A helical minibinder for the head-tail adaptor protein of Paracoccus

The target in these notes is a head-tail adaptor protein from Paracoccus, a member of a family that helps join the head and tail of tailed phages. The site on it poses a mixed chemical problem. Its middle is largely nonpolar, with M8, P37, M65 and L100 on strands and F98 on a loop. Around that patch lie charges of both signs: R69 and R71 on a helix, E94, E96 and D97 on loops. A binder has to cover the greasy part while giving each charge a partner it can tolerate. The minibinder studied here, 83 residues long, met this surface with its first two helices. Everything below is computed: a structure prediction model supplied both the structures and the verdicts, and nothing was measured at the bench.

Target sequence: MFTSNNLMRSATFFQPIKGRDADGKRIIEEVERFTVPAGLKPLRGGESVMQARLTARSPAIVTVMADSRTRTVTSEWVLLISGRRYEAKEDPRESEDFSLLELLVEAVG
Starting binder sequence: SDEEKEKEAREMLEGALDSLKSKEENPKENYEKIKKGGKNALKYVEESMEPYADSPGFKKLKKEFEKKLDKLLKEYKKIIDAQ

Co-folded model of the target and the binder:
């Protein structure tokens, strides 16, 4: 649920697709799929802050409207939000009224 | 531009409606959830699209969405009443 002064941001979603480069080497291509408004809530705890400093990882919850596009998102998808890269760590969780999806994500840096 | 915002708003609303249609398998269980979810999806788009949400263009999209949502709910009501 968004608050009246939430920090709505544009989130661009990329699907990881297995492929091959020009030399036939296996690669994972990150294919841009869509951009939607999103809420971003960093997860902050004593141990989580210390772990993020040691590994440069920052866990967060991303909330988007559930629609035919966002329902295609799964774990391992990549998000770009305000210039920062996030990876979905789990499949999205749907709200009780089907209107929203919540994603556990993690940023590096 | 207002033209780009209108396109984005239309895509979000139509996508939300299509998403809610995918929940029709259990209409008796899902009726109230779909009704609430449709209203909350509309509110989400309104809040995401300010100040464009106050425009005549958006108000037309809102009325179209409300009409389609009402039609969907009436269809579910018929299925429930026939059980």
């Amino acid at each position: 649920m968004f608050t009246s002064n939430n920090l709505m941001r544009s989130a661009t979603f990329f699907q990881p697709i297995k492929g091959r480069d020009a030399d036939g080497k296996r690669i994972i291509e990150e294919v841009e799929r869509f951009t939607v408004p999103a809420g971003l809530k960093p997860l902050r705890g004593g141990e989580s802050v210390m772990q993020a400093r040691l590994t440069a990882r920052s866990p967060a919850i991303v909330t988007v409207m559930a629609d035919s596009r966002t329902r295609t998102v799964t774990s391992e998808w990549v998000l770009l939000i305000s210039g920062r890269r996030y990876e979905a760590k789990e499949d999205p969780r749907e709200s009780e009224d089907f209107s929203l999806l919540e994603l556990l994500v993690e940023a590096v840096g | 531009s207002d033209e780009e915002k209108e396109k984005e708003a239309r895509e979000m609303l139509e996508g939300a409606l299509d998403s809610l249609k995918s929940k029709e398998e259990n209409p008796k269980e899902n009726y109230e959830k779909i009704k609430k979810g449709g209203k909350n999806a509309l509110k989400y788009v309104e809040e995401s699209m300010e100040p464009y949400a106050d425009s005549p263009g958006f108000k037309k999209l809102k009325k179209e969405f409300e009409k389609k949502l009402d039609k969907l709910l009436k269809e579910y009501k018929k299925i429930i009443d026939a059980q």

The starting design was the first baseline, and each round was compared with the best design up to that point. The first round made S19V/K36Y. S19, on helix 1 of the binder, packed against the target's D67 and R71 and hydrogen-bonded to R71; K36, on helix 2, lay against D97. The comment attached to S19V/K36Y was that it seems to hurt binding, with a large predicted loss, so the baseline stayed. The model gave no pose clear enough to read new contacts from. Valine's side chain cannot hydrogen-bond to R71, which may be part of the reason, but the two mutations were not separated.

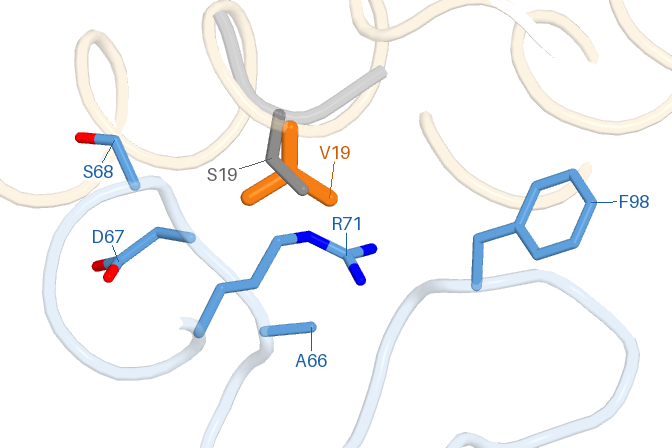
Close-up of S19V laid onto the earlier design's pose, with the old side chain in gray, the new one in orange and the target's A66, D67, S68, R71 and F98 in blue. Each close-up shows one of several predicted models, with close polar atoms joined by dashes; a bond that most other predictions lack is treated as absent in the text.

The next round made K23D/Y44G. K23, on helix 1, formed a salt bridge with the target's E94 and packed on F98, though it also sat near the like charge of R71. Y44, on helix 2, covered M8, M65 and L100 and hydrogen-bonded to the backbone of P37. Predicted affinity after K23D/Y44G stood far below that of the baseline, which was kept. No reliable contacts could be assigned. The pair removed a large aromatic side chain and put a negative charge near E94, and either change could plausibly have done the damage.

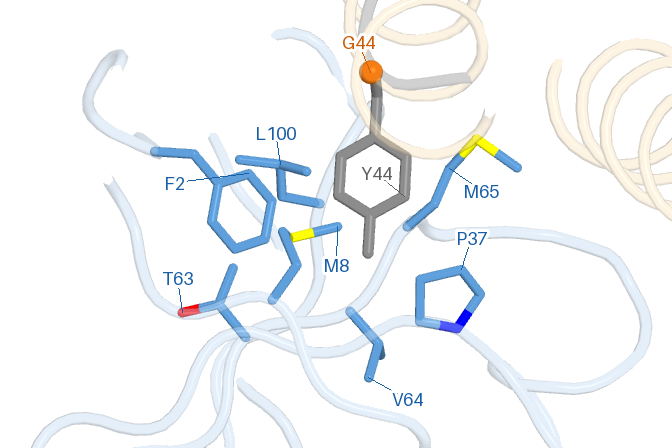
Close-up of Y44G laid onto the earlier design's pose, near the target's M8, P37, M65 and L100.

K23 changed again in K23L/A41R. Its partner here, A41 on helix 2, made only slight contact with the target's M65 and S99. As far as predicted binding goes, K23L/A41R was strongly detrimental, and the baseline was unchanged. The new interface could not be resolved. Leucine has no charge to offer E94, a likely cost, while the share owed to the bulky, charged arginine is unknown.

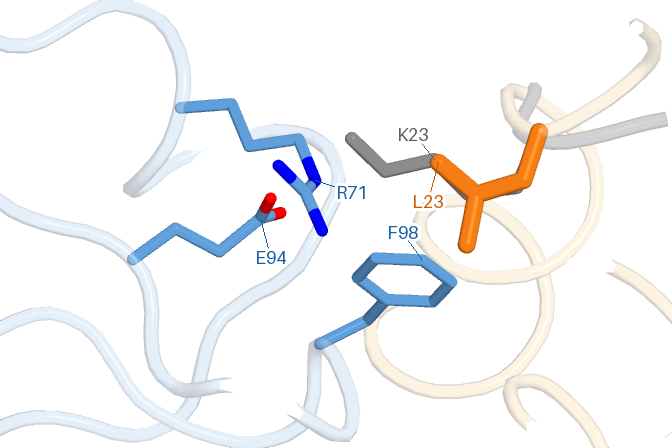
Close-up of K23L laid onto the earlier design's pose, with the target's R71, E94 and F98.

K23L came back with a different companion, as K23L/K33R. K33, on helix 2, packed on the target's F98, and arginine kept its positive charge. The flag on K23L/K33R was a probable affinity loss, predicted to be large, and the baseline stood. Once more the placement was too uncertain for contacts to be read. Losing the salt bridge to E94 is again a reasonable suspect, since K33R left the charge at its own position alone.

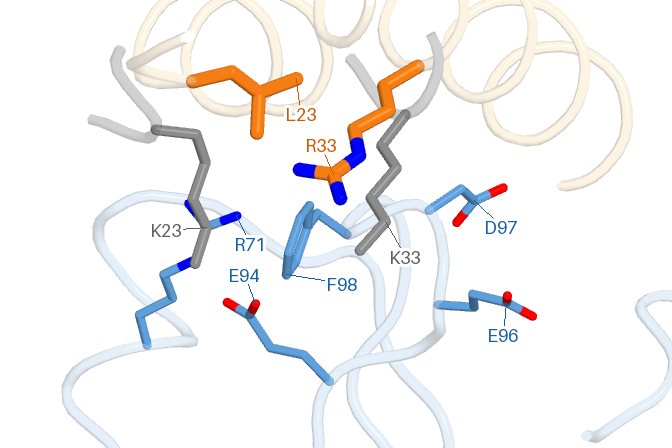
Close-up of K23L and K33R, with the target's R71, E94, E96, D97 and F98.

Round five made M12Y/S19E on helix 1. M12 packed on the target's P37 and M65, and S19 held the contacts with D67 and R71 described earlier. The M12Y/S19E variant was predicted to be a far weaker binder than the baseline, so it was dropped. The contacts that replaced the old ones are unknown. A negative charge beside D67 may have been unwelcome, although R71 was also close, and the contacts do not settle which mutation mattered more.

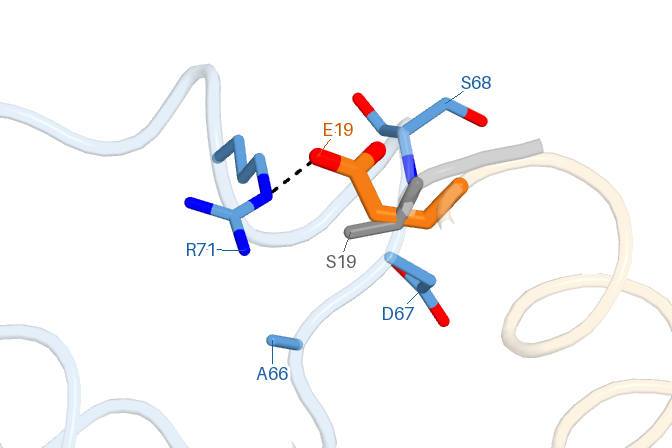
Close-up of S19E, with the target's A66, D67, S68 and R71.

The following round held a single mutation, A16D. A16, on helix 1, packed its small side chain on the target's M65. A16D seems to hurt binding, by a wide margin in the prediction, and the baseline did not move. The model could not settle on a docked arrangement. Here the effect belongs to one residue, and the likely reason is that a charged side chain is a poor match for nonpolar M65.

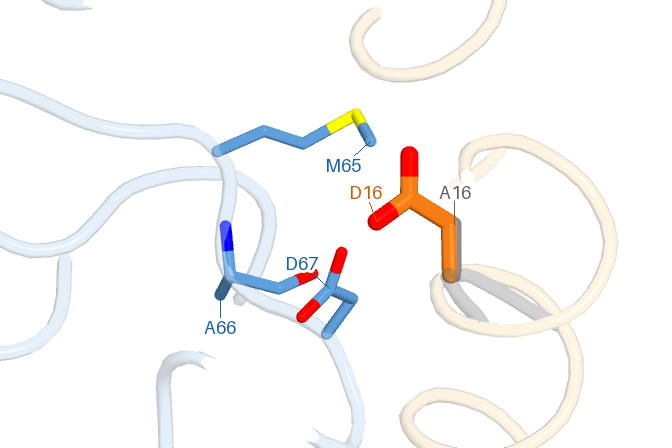
Close-up of A16D laid onto the earlier design's pose, with the target's M65, A66 and D67.

Next came A16E/K23E, which placed acids both at A16, against the target's M65, and at K23, the residue bridged to E94. Predicted affinity after A16E/K23E stood far below that of the baseline, and the old design was retained. The resulting contacts could not be trusted. Glutamate at 16 again set a charge toward M65, and glutamate at 23 could no longer pair with E94, so both may have contributed.

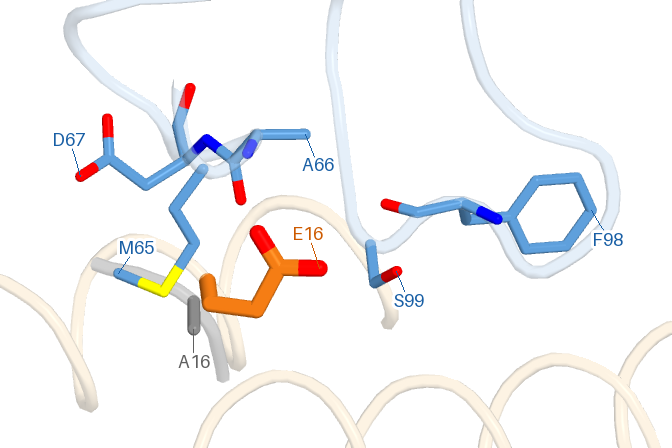
Close-up of A16E laid onto the earlier design's pose, with the target's M65, A66, D67, F98 and S99.

Y44F was then tried alone. It stripped the hydroxyl from Y44, the residue lying on the target's M8, M65 and L100 and hydrogen-bonded to the backbone of P37. As far as predicted binding goes, Y44F was beneficial, and by a large margin; it became the new baseline. F44 packed on M8, P37, T63, V64, M65 and L100. That broader, mostly nonpolar contact is a plausible reason. It came despite losses elsewhere: E11's salt bridge with R69, S19's packing on D67 and L20's packing on F98.

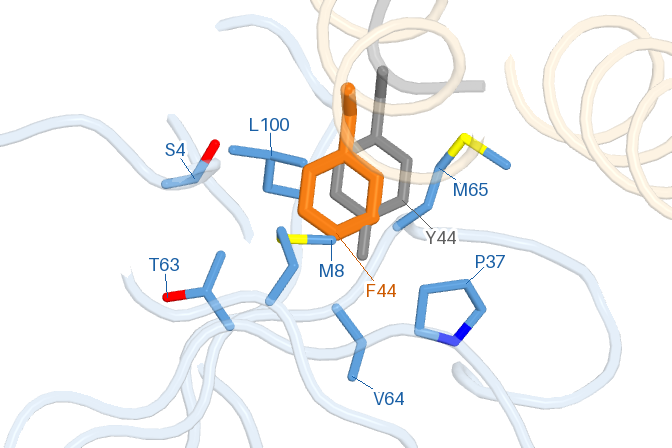
Close-up of Y44F, with the target's M8, P37, T63, V64, M65 and L100.

On this new baseline the round was K23E/E47Q. K23 still bridged the target's E94, packed on F98 and sat near R71, while E47, on helix 2, only grazed M8. The flag on K23E/E47Q was a probable affinity loss, plain in the prediction though not among the largest, and the baseline remained. E23 now bridged R71 and kept F98, but faced the like charge of E94. Q47 and F44 both gained packing on F2. The exchange of charge partners may have cost more than those contacts returned.

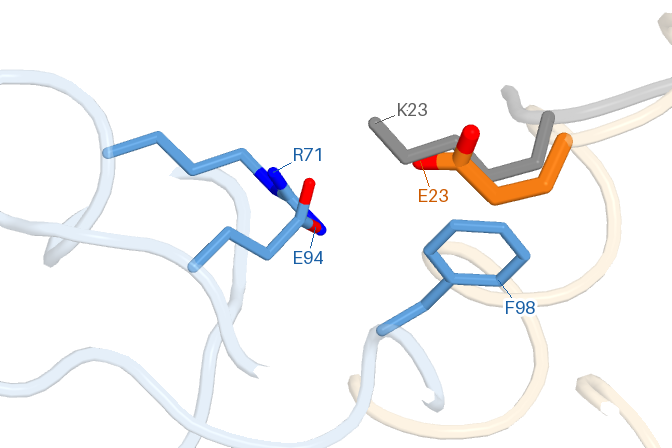
Close-up of K23E, with the target's R71, E94 and F98.

S19N/E47K followed. By this stage S19 had only its hydrogen bond to the target's R71, and E47 still made slight contact with M8. The S19N/E47K variant was predicted to be a stronger binder than the baseline, by a clear step, and replaced it. N19 kept the hydrogen bond to R71, added one to the backbone of F98 and packed on A66; K47 packed on M8. Asparagine's larger polar side chain may explain the added contacts, but the gain belongs to the pair.

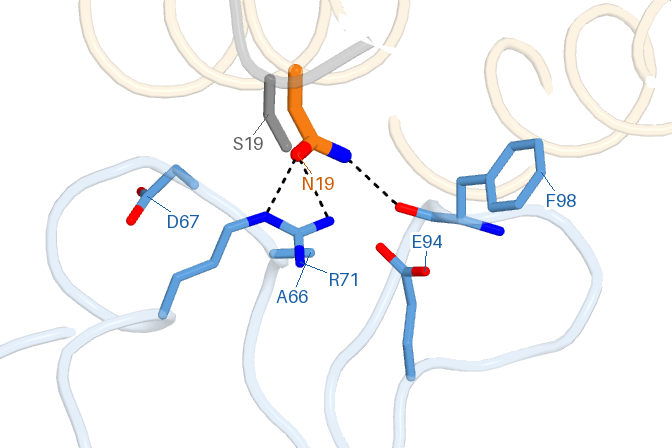
Close-up of S19N, with the target's A66, D67, R71, E94 and F98.

K23V/N30Q tested two residues that met the target's F98: K23, which also bridged E94, and N30 on helix 2. K23V/N30Q seems to hurt binding, with a large predicted drop, and was not kept. Neither V23 nor Q30 held a steady contact. I34 also left F98 and K36 left D97, while G37 gained a backbone hydrogen bond to S99 and K47 one to the backbone of S4. Valine cannot replace lysine's charge opposite E94, a probable part of the loss.

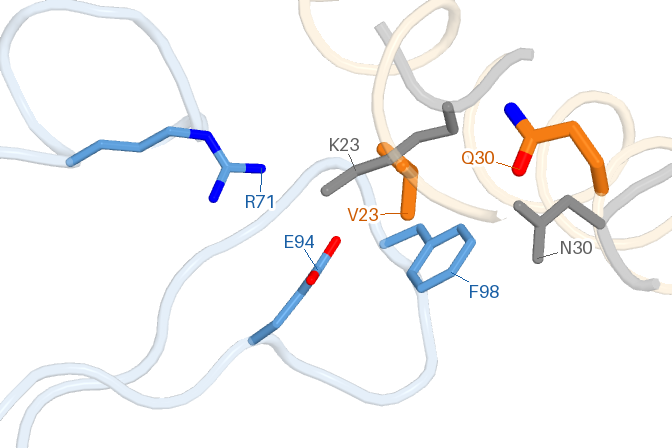
Close-up of K23V and N30Q, with the target's R71, E94 and F98.

K23D/S48V again replaced the lysine that bridged E94, now together with S48, a helix 2 residue packed on the target's P37. Predicted affinity after K23D/S48V stood far below that of the baseline, which stayed in place. V48 kept its contact with P37, but D23 had no steady partner, N30 and I34 came away from F98, and F44 lost P37. An acid cannot form a salt bridge with E94, so position 23 is the likelier source of trouble, though this round does not prove it.

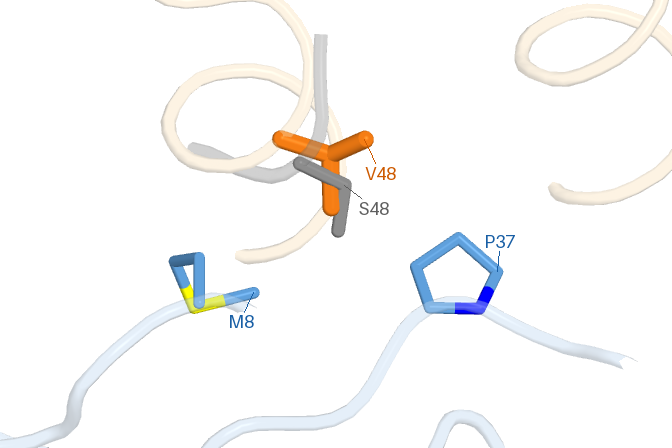
Close-up of S48V, with the target's M8 and P37.

K33N/N40F altered two helix 2 residues: K33, packed on the target's F98, and N40, hydrogen-bonded to D97. As far as predicted binding goes, K33N/N40F was severely detrimental, and the baseline was untouched. No contacts could be read with confidence. Phenylalanine's side chain cannot supply a hydrogen bond to D97, which may have mattered, but the separate effect of K33N is unknown.

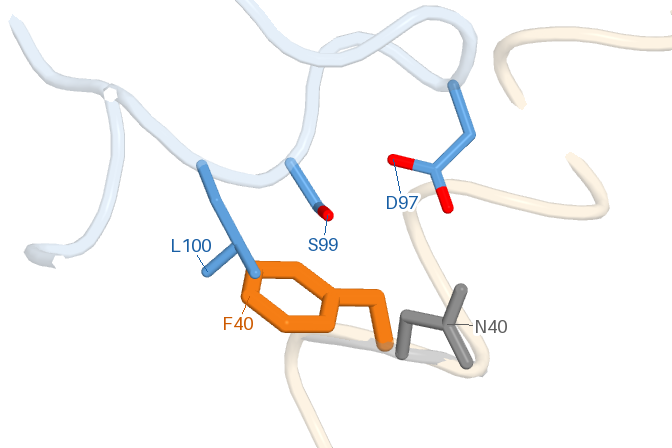
Close-up of N40F laid onto the earlier design's pose, with the target's D97, S99 and L100.

E11K/A16L returned to helix 1. E11 no longer had a steady contact with the target, and A16 now made only light contact with M65. The flag on E11K/A16L was a possible affinity gain, a clear one in the prediction, and the variant became the baseline. L16 packed on M65 and S99, and leucine's greater nonpolar bulk offers a likely reason. K11 packed on R69 despite the like charge, while E8 gained a salt bridge with R69 and G15 a backbone hydrogen bond to R71. N19 shifted too, packing on R71 rather than A66 and losing its hydrogen bond to R71. The two mutations cannot be credited separately.

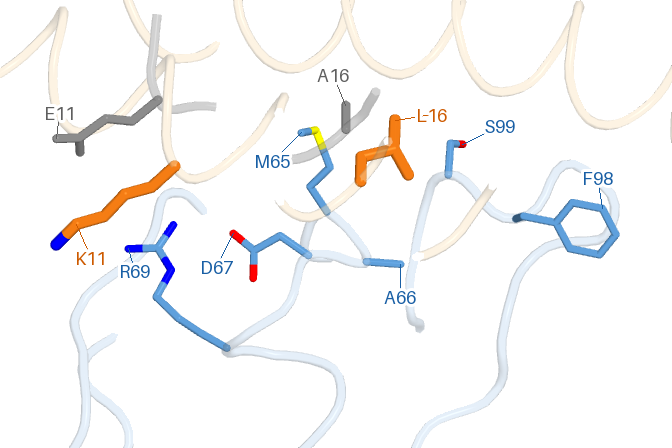
Close-up of A16L and E11K, with the target's M65, A66, D67, R69, F98 and S99.

D18F/N19Q changed neighbors on helix 1. D18 lightly touched the target's S68 and R71; N19 packed on R71 and hydrogen-bonded to E94 and to the backbone of F98. The D18F/N19Q variant was predicted to be a far weaker binder than the baseline, and was set aside. Its binding arrangement was not resolved. A large nonpolar ring near polar S68 and charged R71 may have fitted badly, but the part played by N19Q cannot be told.

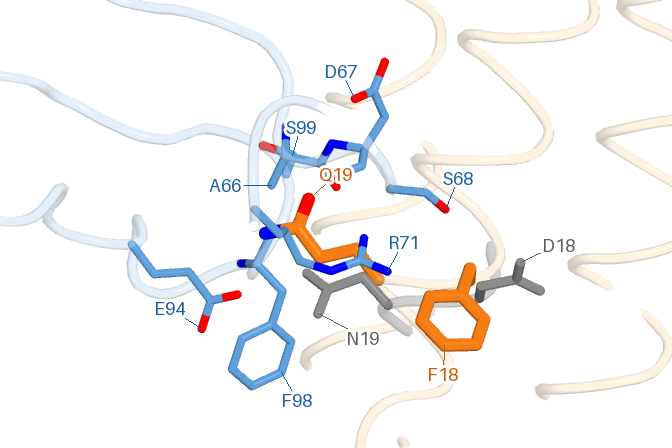
Close-up of N19Q and D18F laid onto the earlier design's pose, with the target's D67, S68, R71, E94 and F98.

G37S/F44Y put tyrosine back at 44, where F44 covered the target's M8, P37, T63, V64, M65 and L100. G37, also on helix 2, lightly touched D97 and S99. G37S/F44Y seems not to matter for binding: the prediction was about level, and the baseline was kept. S37 packed on D97 and hydrogen-bonded to its backbone, while Y44 packed on L7, M65 and L100. S48 gained L7, N40 lost its hydrogen bond to S99, and K47 lost M8. The gains at S37 may have offset losses around 44, so this does not show that Y and F are equivalent.

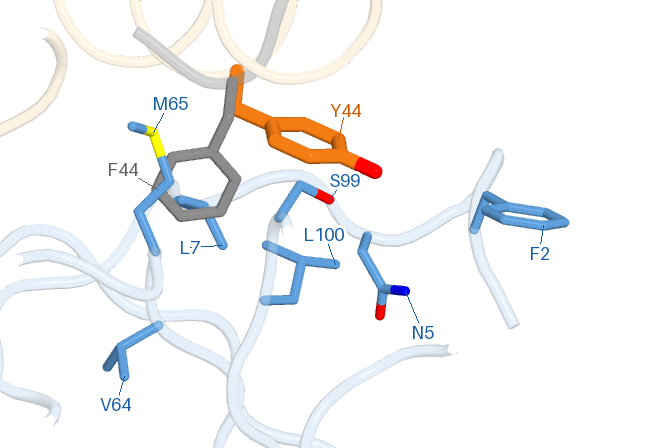
Close-up of F44Y, with the target's L7, V64, M65, S99 and L100.

The best design overall was therefore the baseline set by E11K/A16L, which also carried Y44F, S19N and E47K. It was predicted to be far better than the starting design.

Best binder sequence: SDEEKEKEARKMLEGLLDNLKSKEENPKENYEKIKKGGKNALKFVEKSMEPYADSPGFKKLKKEFEKKLDKLLKEYKKIIDAQ

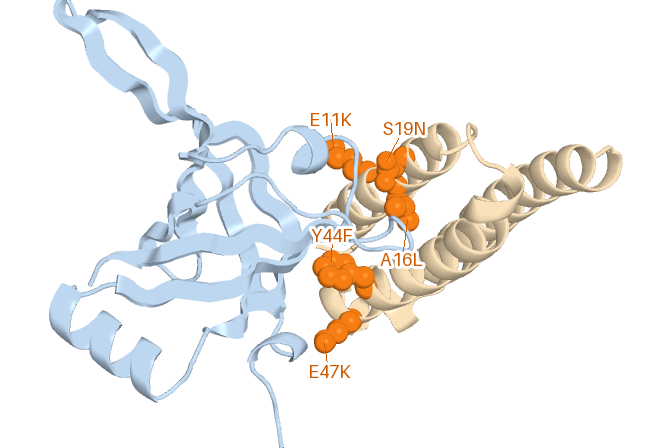
The whole final complex, with the target in pale blue, the binder in pale orange and the side chains that differ from the start as orange spheres.

What does this target want from a binder? The predictions favor a large aromatic side chain at 44 over the nonpolar patch of M8, P37, M65 and L100. Y44F gave a large gain by itself, though tyrosine was tolerated later alongside G37S. At 16 they favor a nonpolar side chain facing M65. The acid A16D failed alone, while leucine did well together with E11K. At 23 they favor keeping lysine, which pairs with E94 and packs on F98. Aspartate, glutamate, leucine and valine all came out worse there, though always with a second mutation. At 19, asparagine is the best supported choice, with its polar contacts to E94 and the backbone of F98, but its gain was shared with E47K. Valine, glutamate and glutamine all sat in losing pairs.

Around these positions, M12 on P37 and M65, N30, K33 and I34 on F98, and N40 on D97 and S99 are worth preserving. The changes tried at M12, N30, K33 and N40 came only in losing pairs, so the evidence for each is suggestive; I34 was never changed. The main things to avoid are an acid facing M65, the loss of positive charge opposite E94, and the loss of the large side chain at 44.